Side-chain replacements in a minibinder against a Ruminococcus bicirculans DUF4367 protein

The site on this DUF4367 domain-containing protein from Ruminococcus bicirculans is largely a sheet surface, where aromatic and aliphatic side chains lie among acidic ones. A binder must cover the nonpolar patches without stranding the neighboring carboxylates away from water or polar partners. All structures and binding outcomes here are predictions, with no experimental measurements behind them.

Target: MREAVCDFFMNIFSDHTEIIADSEIENSYPHSIDEEYHISSLPNGFKQVDYDKMENSIIITYFKDDDYIFFEQYTKDAYLSNYDNEQSTFESYTDENGQEYLVHNTDHDHTFIWDNGKYIFEICSNLNKRSVLELCESTKIK

Starting binder, 91 residues: LTEEFIKAIIEKTNEIVDKIAKGEDLTEEEVQYIKNPEYYVKVAFMEAIKAQGLSEEEAAEKTATVTPIDVAYIEKKVRFVLREKNLRENQ

Modelled complex:
């Protein structure tokens, strides 16, 4: 279980850096949400209908008619401790700027997972895949 | 009606996830809600409609229109709270 979670993130990190220093990882990432991020380019008509923040995680829900956006921010340890085998169907995607994502596509929605070096983010939406990627790219510190 | 239904789903879901976050035991019905959200979204809506005096057949017809958005919301909220709870248990 921990090995599967480690393998999940080793692919993301090792594609961009050949060696990750253990002390830098342990000391360089937060163990609580100290900096809140947000979608800076929310499509017109979406309303925030729910917000839930815990010490290690945030989820924000937006609805517009039958459309939804779930934005999630996690500390790395909160995300890693909860990995399950559902990610075995995720695909790797790298955008034009070199940002790597894990992507899961269903008939109904798209889920993108990425990290910015401090936190793990997840956006899930039934908007088209390009629109969901644009939401990810617009995610910035408040 | 649709806005009121969405609000009811959000309120019911937050009641259950709050119990999970506090470490309280869930009833058998609440466990089935998180395990089979599509079914129990329809049950919760049907109970609310029957409280308004509609027949079981009328309630069943109205609840058949439960959309994927409601199921997706419940699944996300439950998974979100369980991630935080699992972290606390592993500390």
């Amino acid at each position: 279980m921990r090995e599967a979670v480690c393998d999940f993130f080793m692919n993301i990190f090792s594609d961009h850096t050949e060696i990750i220093a253990d002390s830098e990882i342990e000391n360089s990432y937060p163990h609580s949400i100290d900096e809140e991020y947000h979608i800076s380019s929310l499509p017109n008509g979406f309303k925030q209908v729910d917000y839930d923040k815990m010490e290690n995680s945030i989820i924000i829900t937006y609805f517009k008619d039958d459309d939804y956006i779930f934005f999630e921010q996690y500390t790395k340890d909160a995300y890693l401790s909860n990995y399950d085998n559902e990610q075995s169907t995720f695909e790797s995607y790298t955008d034009e700027n070199g940002q790597e994502y894990l992507v899961h596509n269903t008939d109904h929605d798209h889920t993108f997972i990425w990290d910015n070096g401090k936190y793990i983010f997840e956006i899930c939406s039934n908007l088209n895949k390009r629109s969901v990627l644009e939401l990810c790219e617009s995610t910035k510190i408040k | 009606l649709t806005e009121e239904f969405i609000k009811a789903i959000i309120e019911k879901t937050n009641e259950i996830v709050d119990k999970i976050a506090k470490g309280e035991d869930l009833t058998e019905e609440e466990v089935q809600y998180i395990k089979n959200p599509e079914y129990y979204v329809k049950v919760a809506f049907m109970e609310a409609i029957k409280a308004q005096g509609l027949s079981e057949e009328e309630a069943a017809e109205k609840t058949a229109t439960v959309t994927p958005i409601d199921v997706a919301y419940i699944e996300k909220k439950v998974r979100f709270v369980l991630r935080e709870k699992n972290l606390r248990e592993n500390q």

The binder initially docks through helix 5, with support from helix 1. Each step modifies the best design so far, called the parent. Target residues are identified as such, and all others belong to the binder.

Step 1. R83K is predicted to improve affinity over the parent. In helix 5, R83 forms salt bridges with target E72 and E122 and a hydrogen bond to target Y74. Lysine gives these up, still rests against target Y74 and N82, and adds a backbone hydrogen bond to the latter. This exchange does not readily explain the gain. R83K is carried forward.

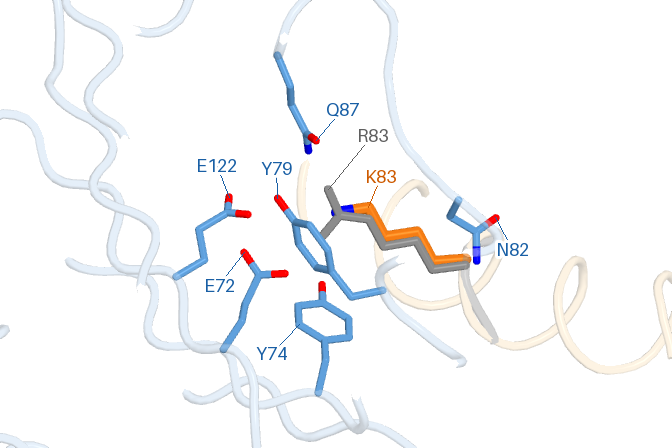
R83K near target E72, Y74, N82 and E122, with the old side chain gray, the new one orange and target residues blue. These views use one predicted model apiece and draw its polar contacts as dashes; the text goes by what most predictions agree on, which may be fewer bonds.

Step 2. The binder bearing N14A/F80Y is predicted to underperform the parent by a wide margin. N14 in helix 1 hydrogen-bonds to target D50, while F80 in helix 5 lies against target D52, M54, S57, I58, I59 and Y74. The variant has no reliable docking arrangement. Either the lost amide or the added hydroxyl could be responsible, and the pair is discarded.

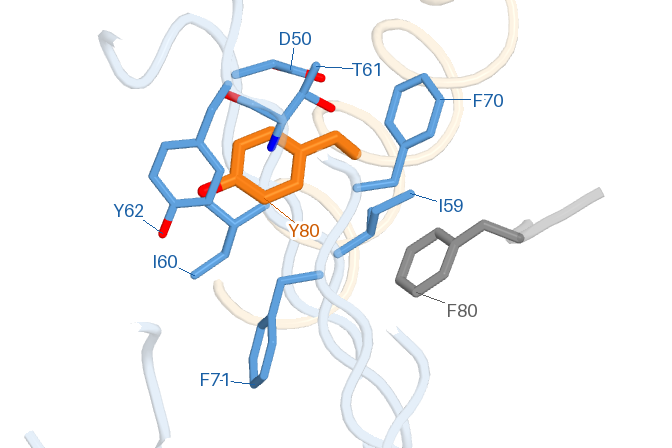
F80Y, overlaid on the parent's pose, with target D50, I59, T61 and F70.

Step 3. The Y73R/L87A variant is expected to associate with the target less readily than the parent does. In helix 5, Y73 hydrogen-bonds to target D50 and covers target T61, F63 and F70. Arginine pairs with target D50 but keeps only target F63 of that patch, while A87 retains target A78 and loses target N56. Despite new contacts elsewhere, I6, I10 and N14 disengage. Reduced nonpolar coverage is a plausible cause, and the parent stands.

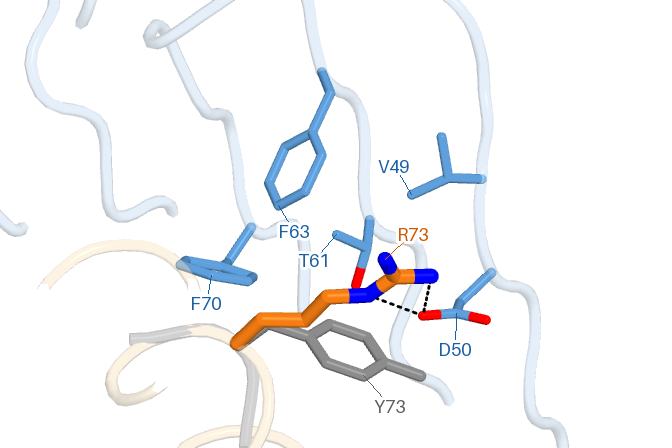
Y73R beside target D50, T61, F63 and F70.

Step 4. R79D/F80W, in helix 5, favors binding in the model. R79 only grazes target E86, and aspartate makes no persistent contact. W80 keeps the phenylalanine's partners and adds a hydrogen bond to target S57. A21 and V81 now meet target M54, and K76 reaches target I59. The indole, with its broad face and NH donor, probably suits this partly polar surface, although its effect is not separated from that of R79D. Both are carried forward.

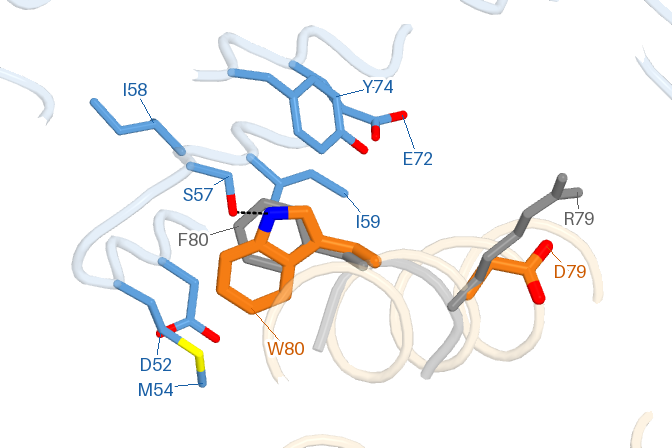
R79D/F80W with target D52, M54, S57, I59 and Y74.

Step 5. Introduced into the binder, P37R severely compromises predicted affinity. P37, in helix 3, has no lasting contact with the target, yet the variant cannot be docked with confidence. Interface contacts offer no explanation, though proline's restricted backbone may help to organize the binder's fold. Proline stays.

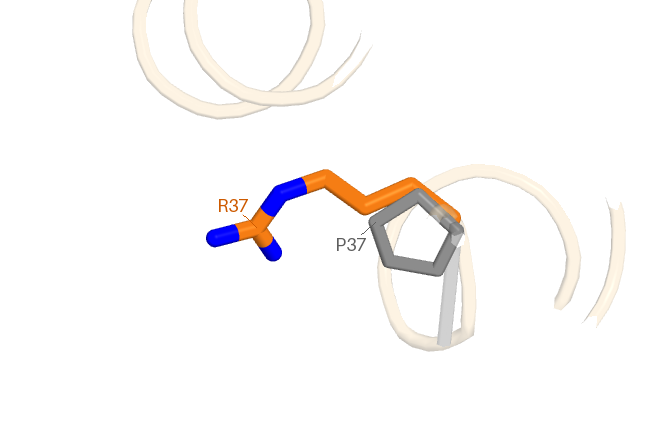
P37R overlaid on the parent's pose, with no target residue near enough to be drawn.

Step 6. With Y73R alone, predicted affinity falls far below the parent's. No dependable complex emerges to replace the tyrosine's hydrogen bond and ring packing. Together with step 3, this suggests that a charge complementary to target D50 cannot substitute for an aromatic ring over target F63 and F70. Tyrosine is kept.

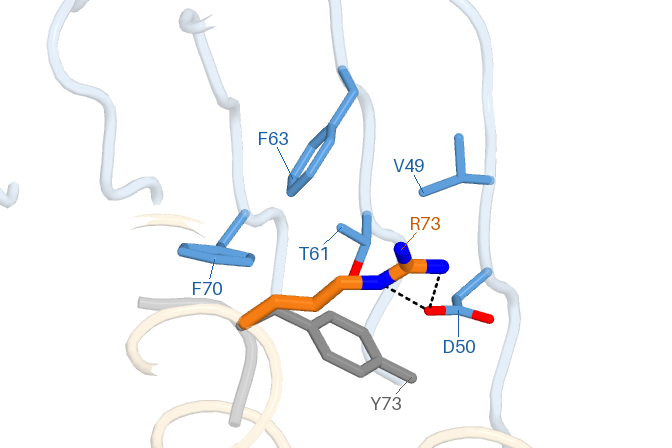
Y73R with target V49, D50, F63 and F70.

Step 7. The binder bearing A72K/K83R is predicted to perform like the parent. In helix 5, K72 preserves alanine's packing on target Y68 and F70 and adds a salt bridge to target D109. K83 in this parent already pairs with target E122, and arginine adds bonds to target Y74 and E86. However, K76 leaves target I59 and E84 loses a hydrogen bond to target N56. Gains and losses may cancel, and neither replacement is adopted.

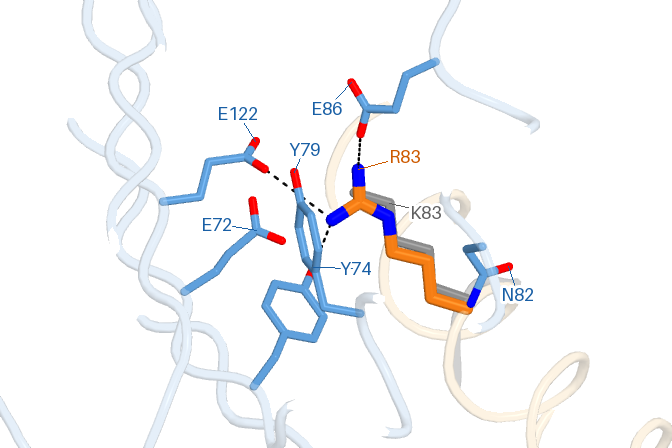
K83R near target Y74, N82, E86 and E122.

Step 8. The N14R/Y73M variant is expected to associate far less readily than the parent. Both original side chains hydrogen-bond to target D50, and without them no credible binding mode is found. Methionine is nonpolar but has neither ring nor hydroxyl, and arginine may be too long for the asparagine's place. Their separate effects are unknown, and both are dropped.

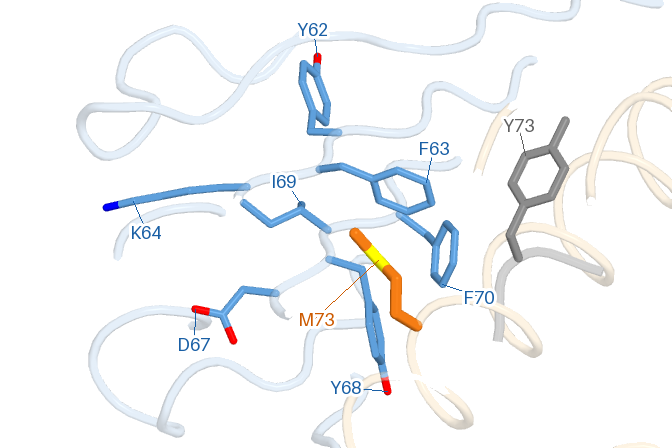
Y73M, overlaid on the parent's pose, with target F63, Y68 and F70.

Step 9. K83R/N86K, in helix 5, has a neutral influence on predicted binding. R83 adds a salt bridge to target E72 and a hydrogen bond to target Y74. K86 merely touches target N82, to which asparagine was hydrogen-bonded, and A21 loses target M54. This end of the interface appears tolerant of polar exchanges. The parent is unchanged.

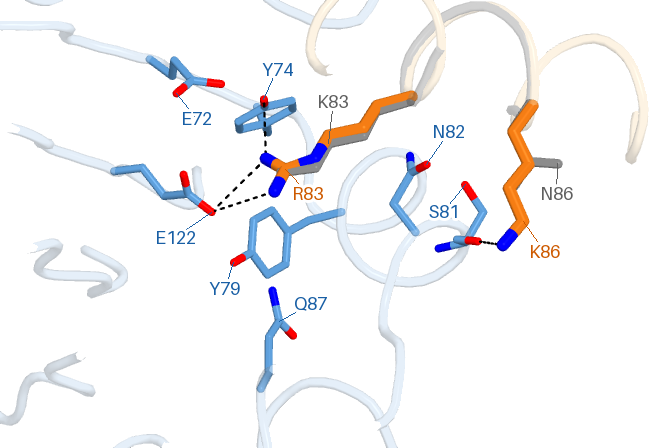
K83R/N86K with target E72, Y74, N82 and E122.

Step 10. Introduced into the binder, K76R conserves predicted affinity. Like lysine, arginine at this helix 5 position lies against target F70 and C124 and bridges to target E72 and E122, although it loses target I59. Either long cation seems able to cross the nonpolar surface and reach the acids. Lysine remains.

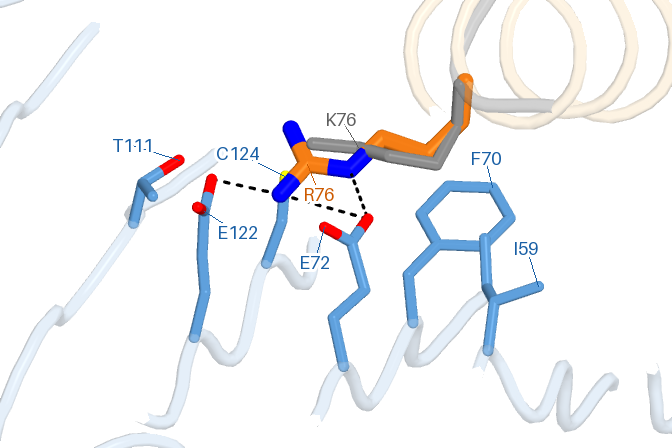
K76R among target I59, F70, E72, E122 and C124.

Step 11. With N14D/W80I, predicted affinity is greatly diminished. The variant has no trustworthy placement on the target. Aspartate would put a negative charge beside target D50, formerly a hydrogen-bond partner, and isoleucine lacks the indole's breadth and its donor for target S57. Either could account for the loss, and the pair is rejected.

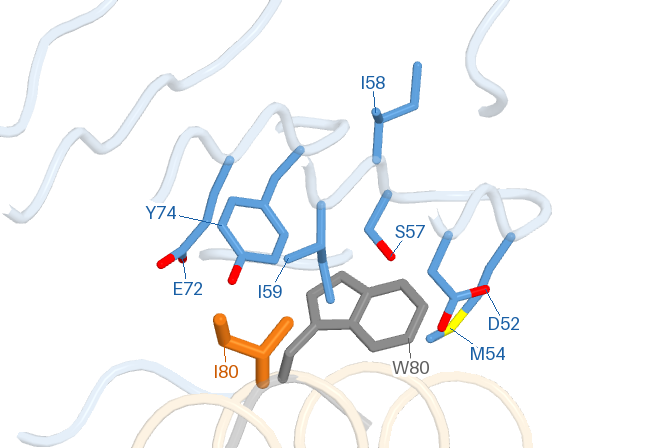
W80I with target M54, S57, I59 and Y74.

Step 12. The binder bearing V81Y/K83E is predicted to fall far short of the parent. No well-defined complex is obtained. In helix 5, V81 sits against target M54, where tyrosine may be too bulky, and glutamate would turn the K83 salt bridge with target E122 into a repulsion. The two effects cannot be separated, and neither replacement is kept.

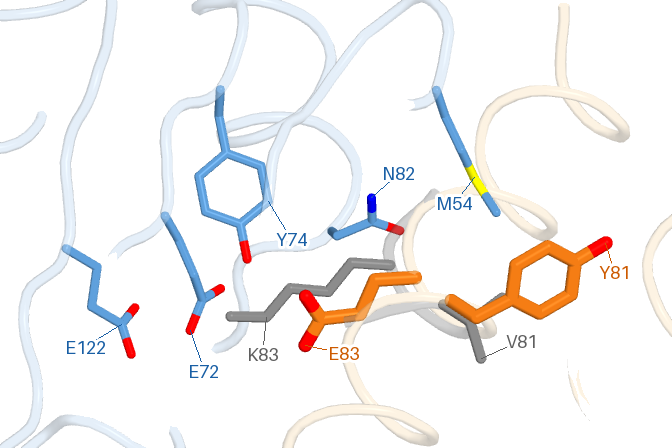
V81Y/K83E near target M54, E72 and E122.

Step 13. The A72K variant is expected to associate about as readily as the parent. As in step 7, lysine keeps target Y68 and F70 and reaches target D109, while K76 loses target I59. The position evidently has room for a long side chain, but the new ion pair may be too exposed to contribute much. Alanine stays.

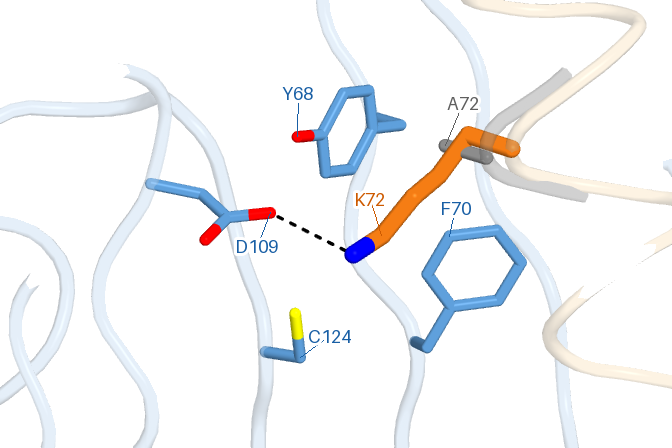
A72K with target Y68, F70 and D109.

Step 14. K83R alone has a neutral influence on modelled binding. Arginine keeps lysine's contacts and regains the bonds to target E72 and Y74. The advantage of lysine in step 1 thus does not recur in this parent, and the contacts do not show why. K83 is retained.

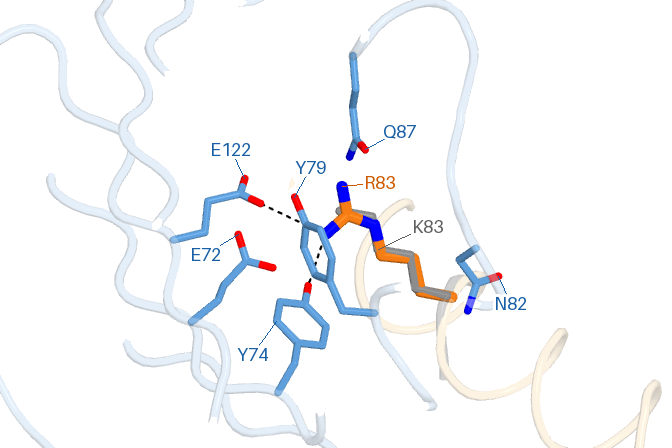
K83R with target E72, Y74, Y79 and E122.

Step 15. Introduced into the binder, K76M/W80V sharply lowers predicted affinity. M76 still touches target I59 and F70 but loses target C124 and the salt bridges. V80 reaches only target I59 and Y74, and N14, A21 and V81 lose their partners. Both the missing charge and the reduced coverage probably contribute. The parent stands.

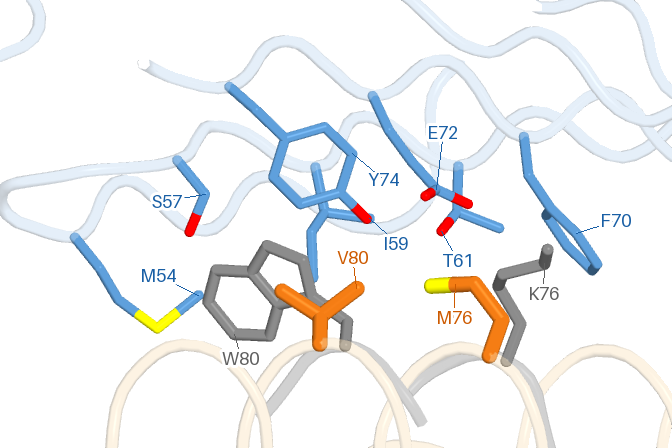
K76M/W80V with target M54, I59, F70, E72 and Y74.

Step 16. With I69Y/W80F, predicted affinity is diminished versus the parent. Y69, in helix 5, meets target F63, D66 and Y68 as isoleucine does. F80 loses target Y74 and the hydrogen bond to target S57, while A21 and V81 leave target M54. E84 gives up its bond to target N56 and approaches the like charge of target E55. These changes implicate the smaller ring without isolating it. Both replacements are discarded.

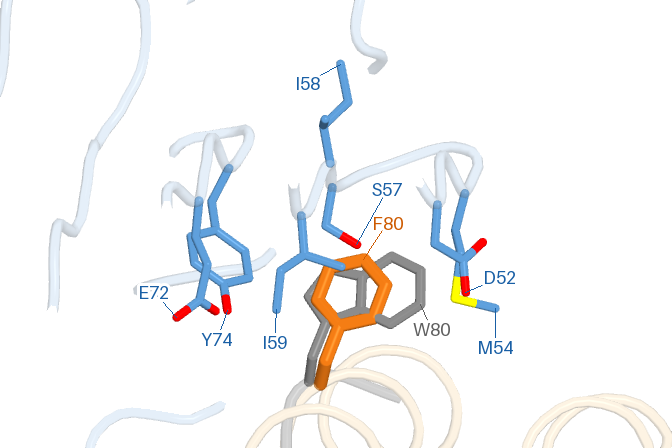
W80F beside target M54, S57, I59 and Y74.

Step 17. The binder bearing T67Y/K83R is predicted to match the parent. T67, in a loop, only brushes target D66, and tyrosine finds no stable partner. R83 again adds bonds to target E72 and Y74, while its packing on target N82 and that of A21 on target M54 lapse. The added ring seems to contribute little, and the parent is kept.

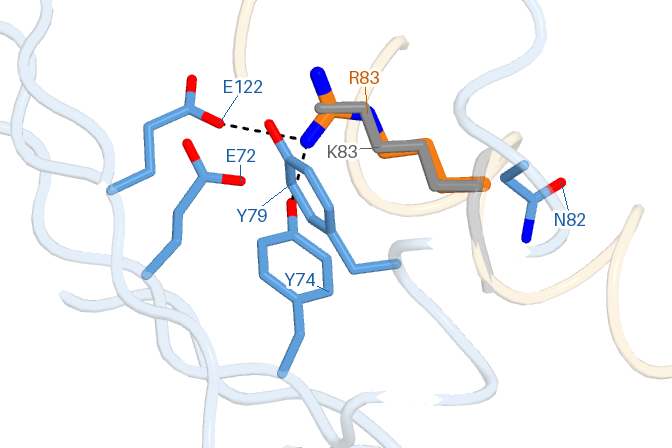
K83R beside target E72, Y74, N82 and E122.

Step 18. The I69M/V81S variant is expected to associate less readily than the parent. M69 keeps the isoleucine's partners, but S81 no longer holds target M54. The binder shifts, bringing K83 to bond with target Y74 and L87 onto target M54, while I6, I10 and N14 detach. Loss of the valine's nonpolar contact may drive the shift, though methionine could also contribute. Neither is adopted.

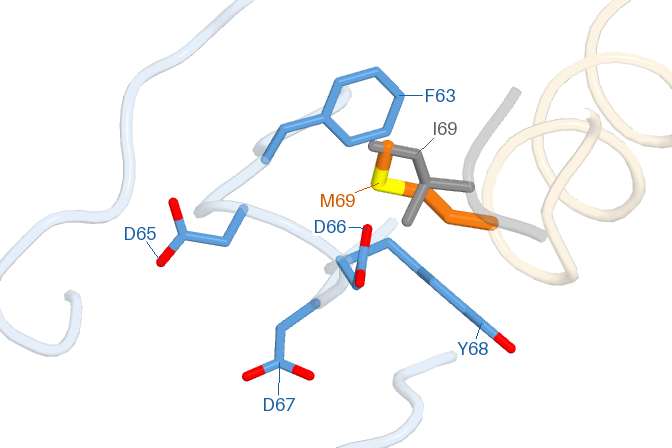
I69M with target F63, D66 and Y68.

Step 19. F45M/L87V favors binding in the model. Position 45, in helix 3, has no sustained target contact with either side chain. V87, in helix 5, keeps target A78 but loses target N56. The contacts do not explain the improvement, which could arise within the binder itself. Both replacements are carried forward.

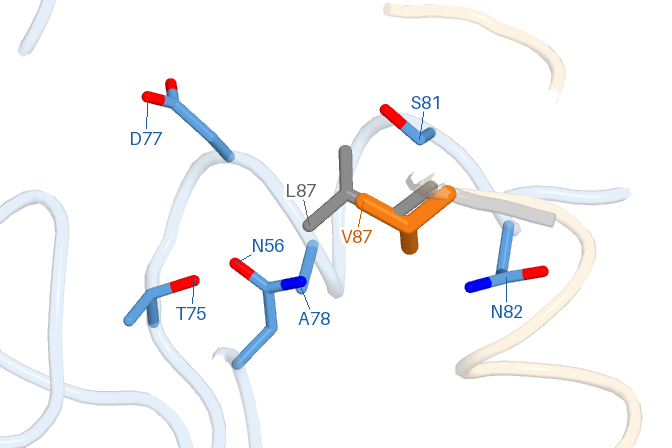
L87V near target N56, A78 and N82.

The best design carries F45M/R79D/F80W/K83R reversed to lysine, that is, K83, together with L87V. Its interface is modelled with confidence, and it is predicted to bind far better than the starting binder.

Final binder: LTEEFIKAIIEKTNEIVDKIAKGEDLTEEEVQYIKNPEYYVKVAMMEAIKAQGLSEEEAAEKTATVTPIDVAYIEKKVDWVLKEKNVRENQ

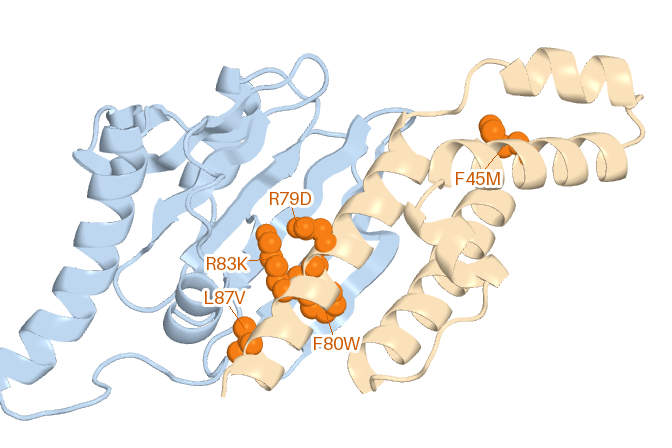
The final complex, with the target pale blue, the binder pale orange and side chains that differ from the start shown as orange spheres.

The predictions favor a helix that combines aromatic packing with cations placed near the target's acids. Position 73 is best served by tyrosine, which covers target F63 and F70 and bonds to target D50. Tryptophan appears best at 80, spanning target M54, I59 and Y74 and bonding to target S57, although it was never varied alone. Lysine or arginine suits 76 and 83, near target E72 and E122, and the untested K77 pairs with target D50 and D52. Around this core, the favored design keeps nonpolar I69 and V81, with N14 linking helix 1 to target D50.

The predictions argue against arginine at 73 and against exchanging P37 for arginine, despite its distance from the target. Paired replacements also counsel against aliphatic residues at 80, acids at 14 or 83, and removing the charge at 76. Extra salt bridges from 72 or 83 bring no predicted gain in affinity.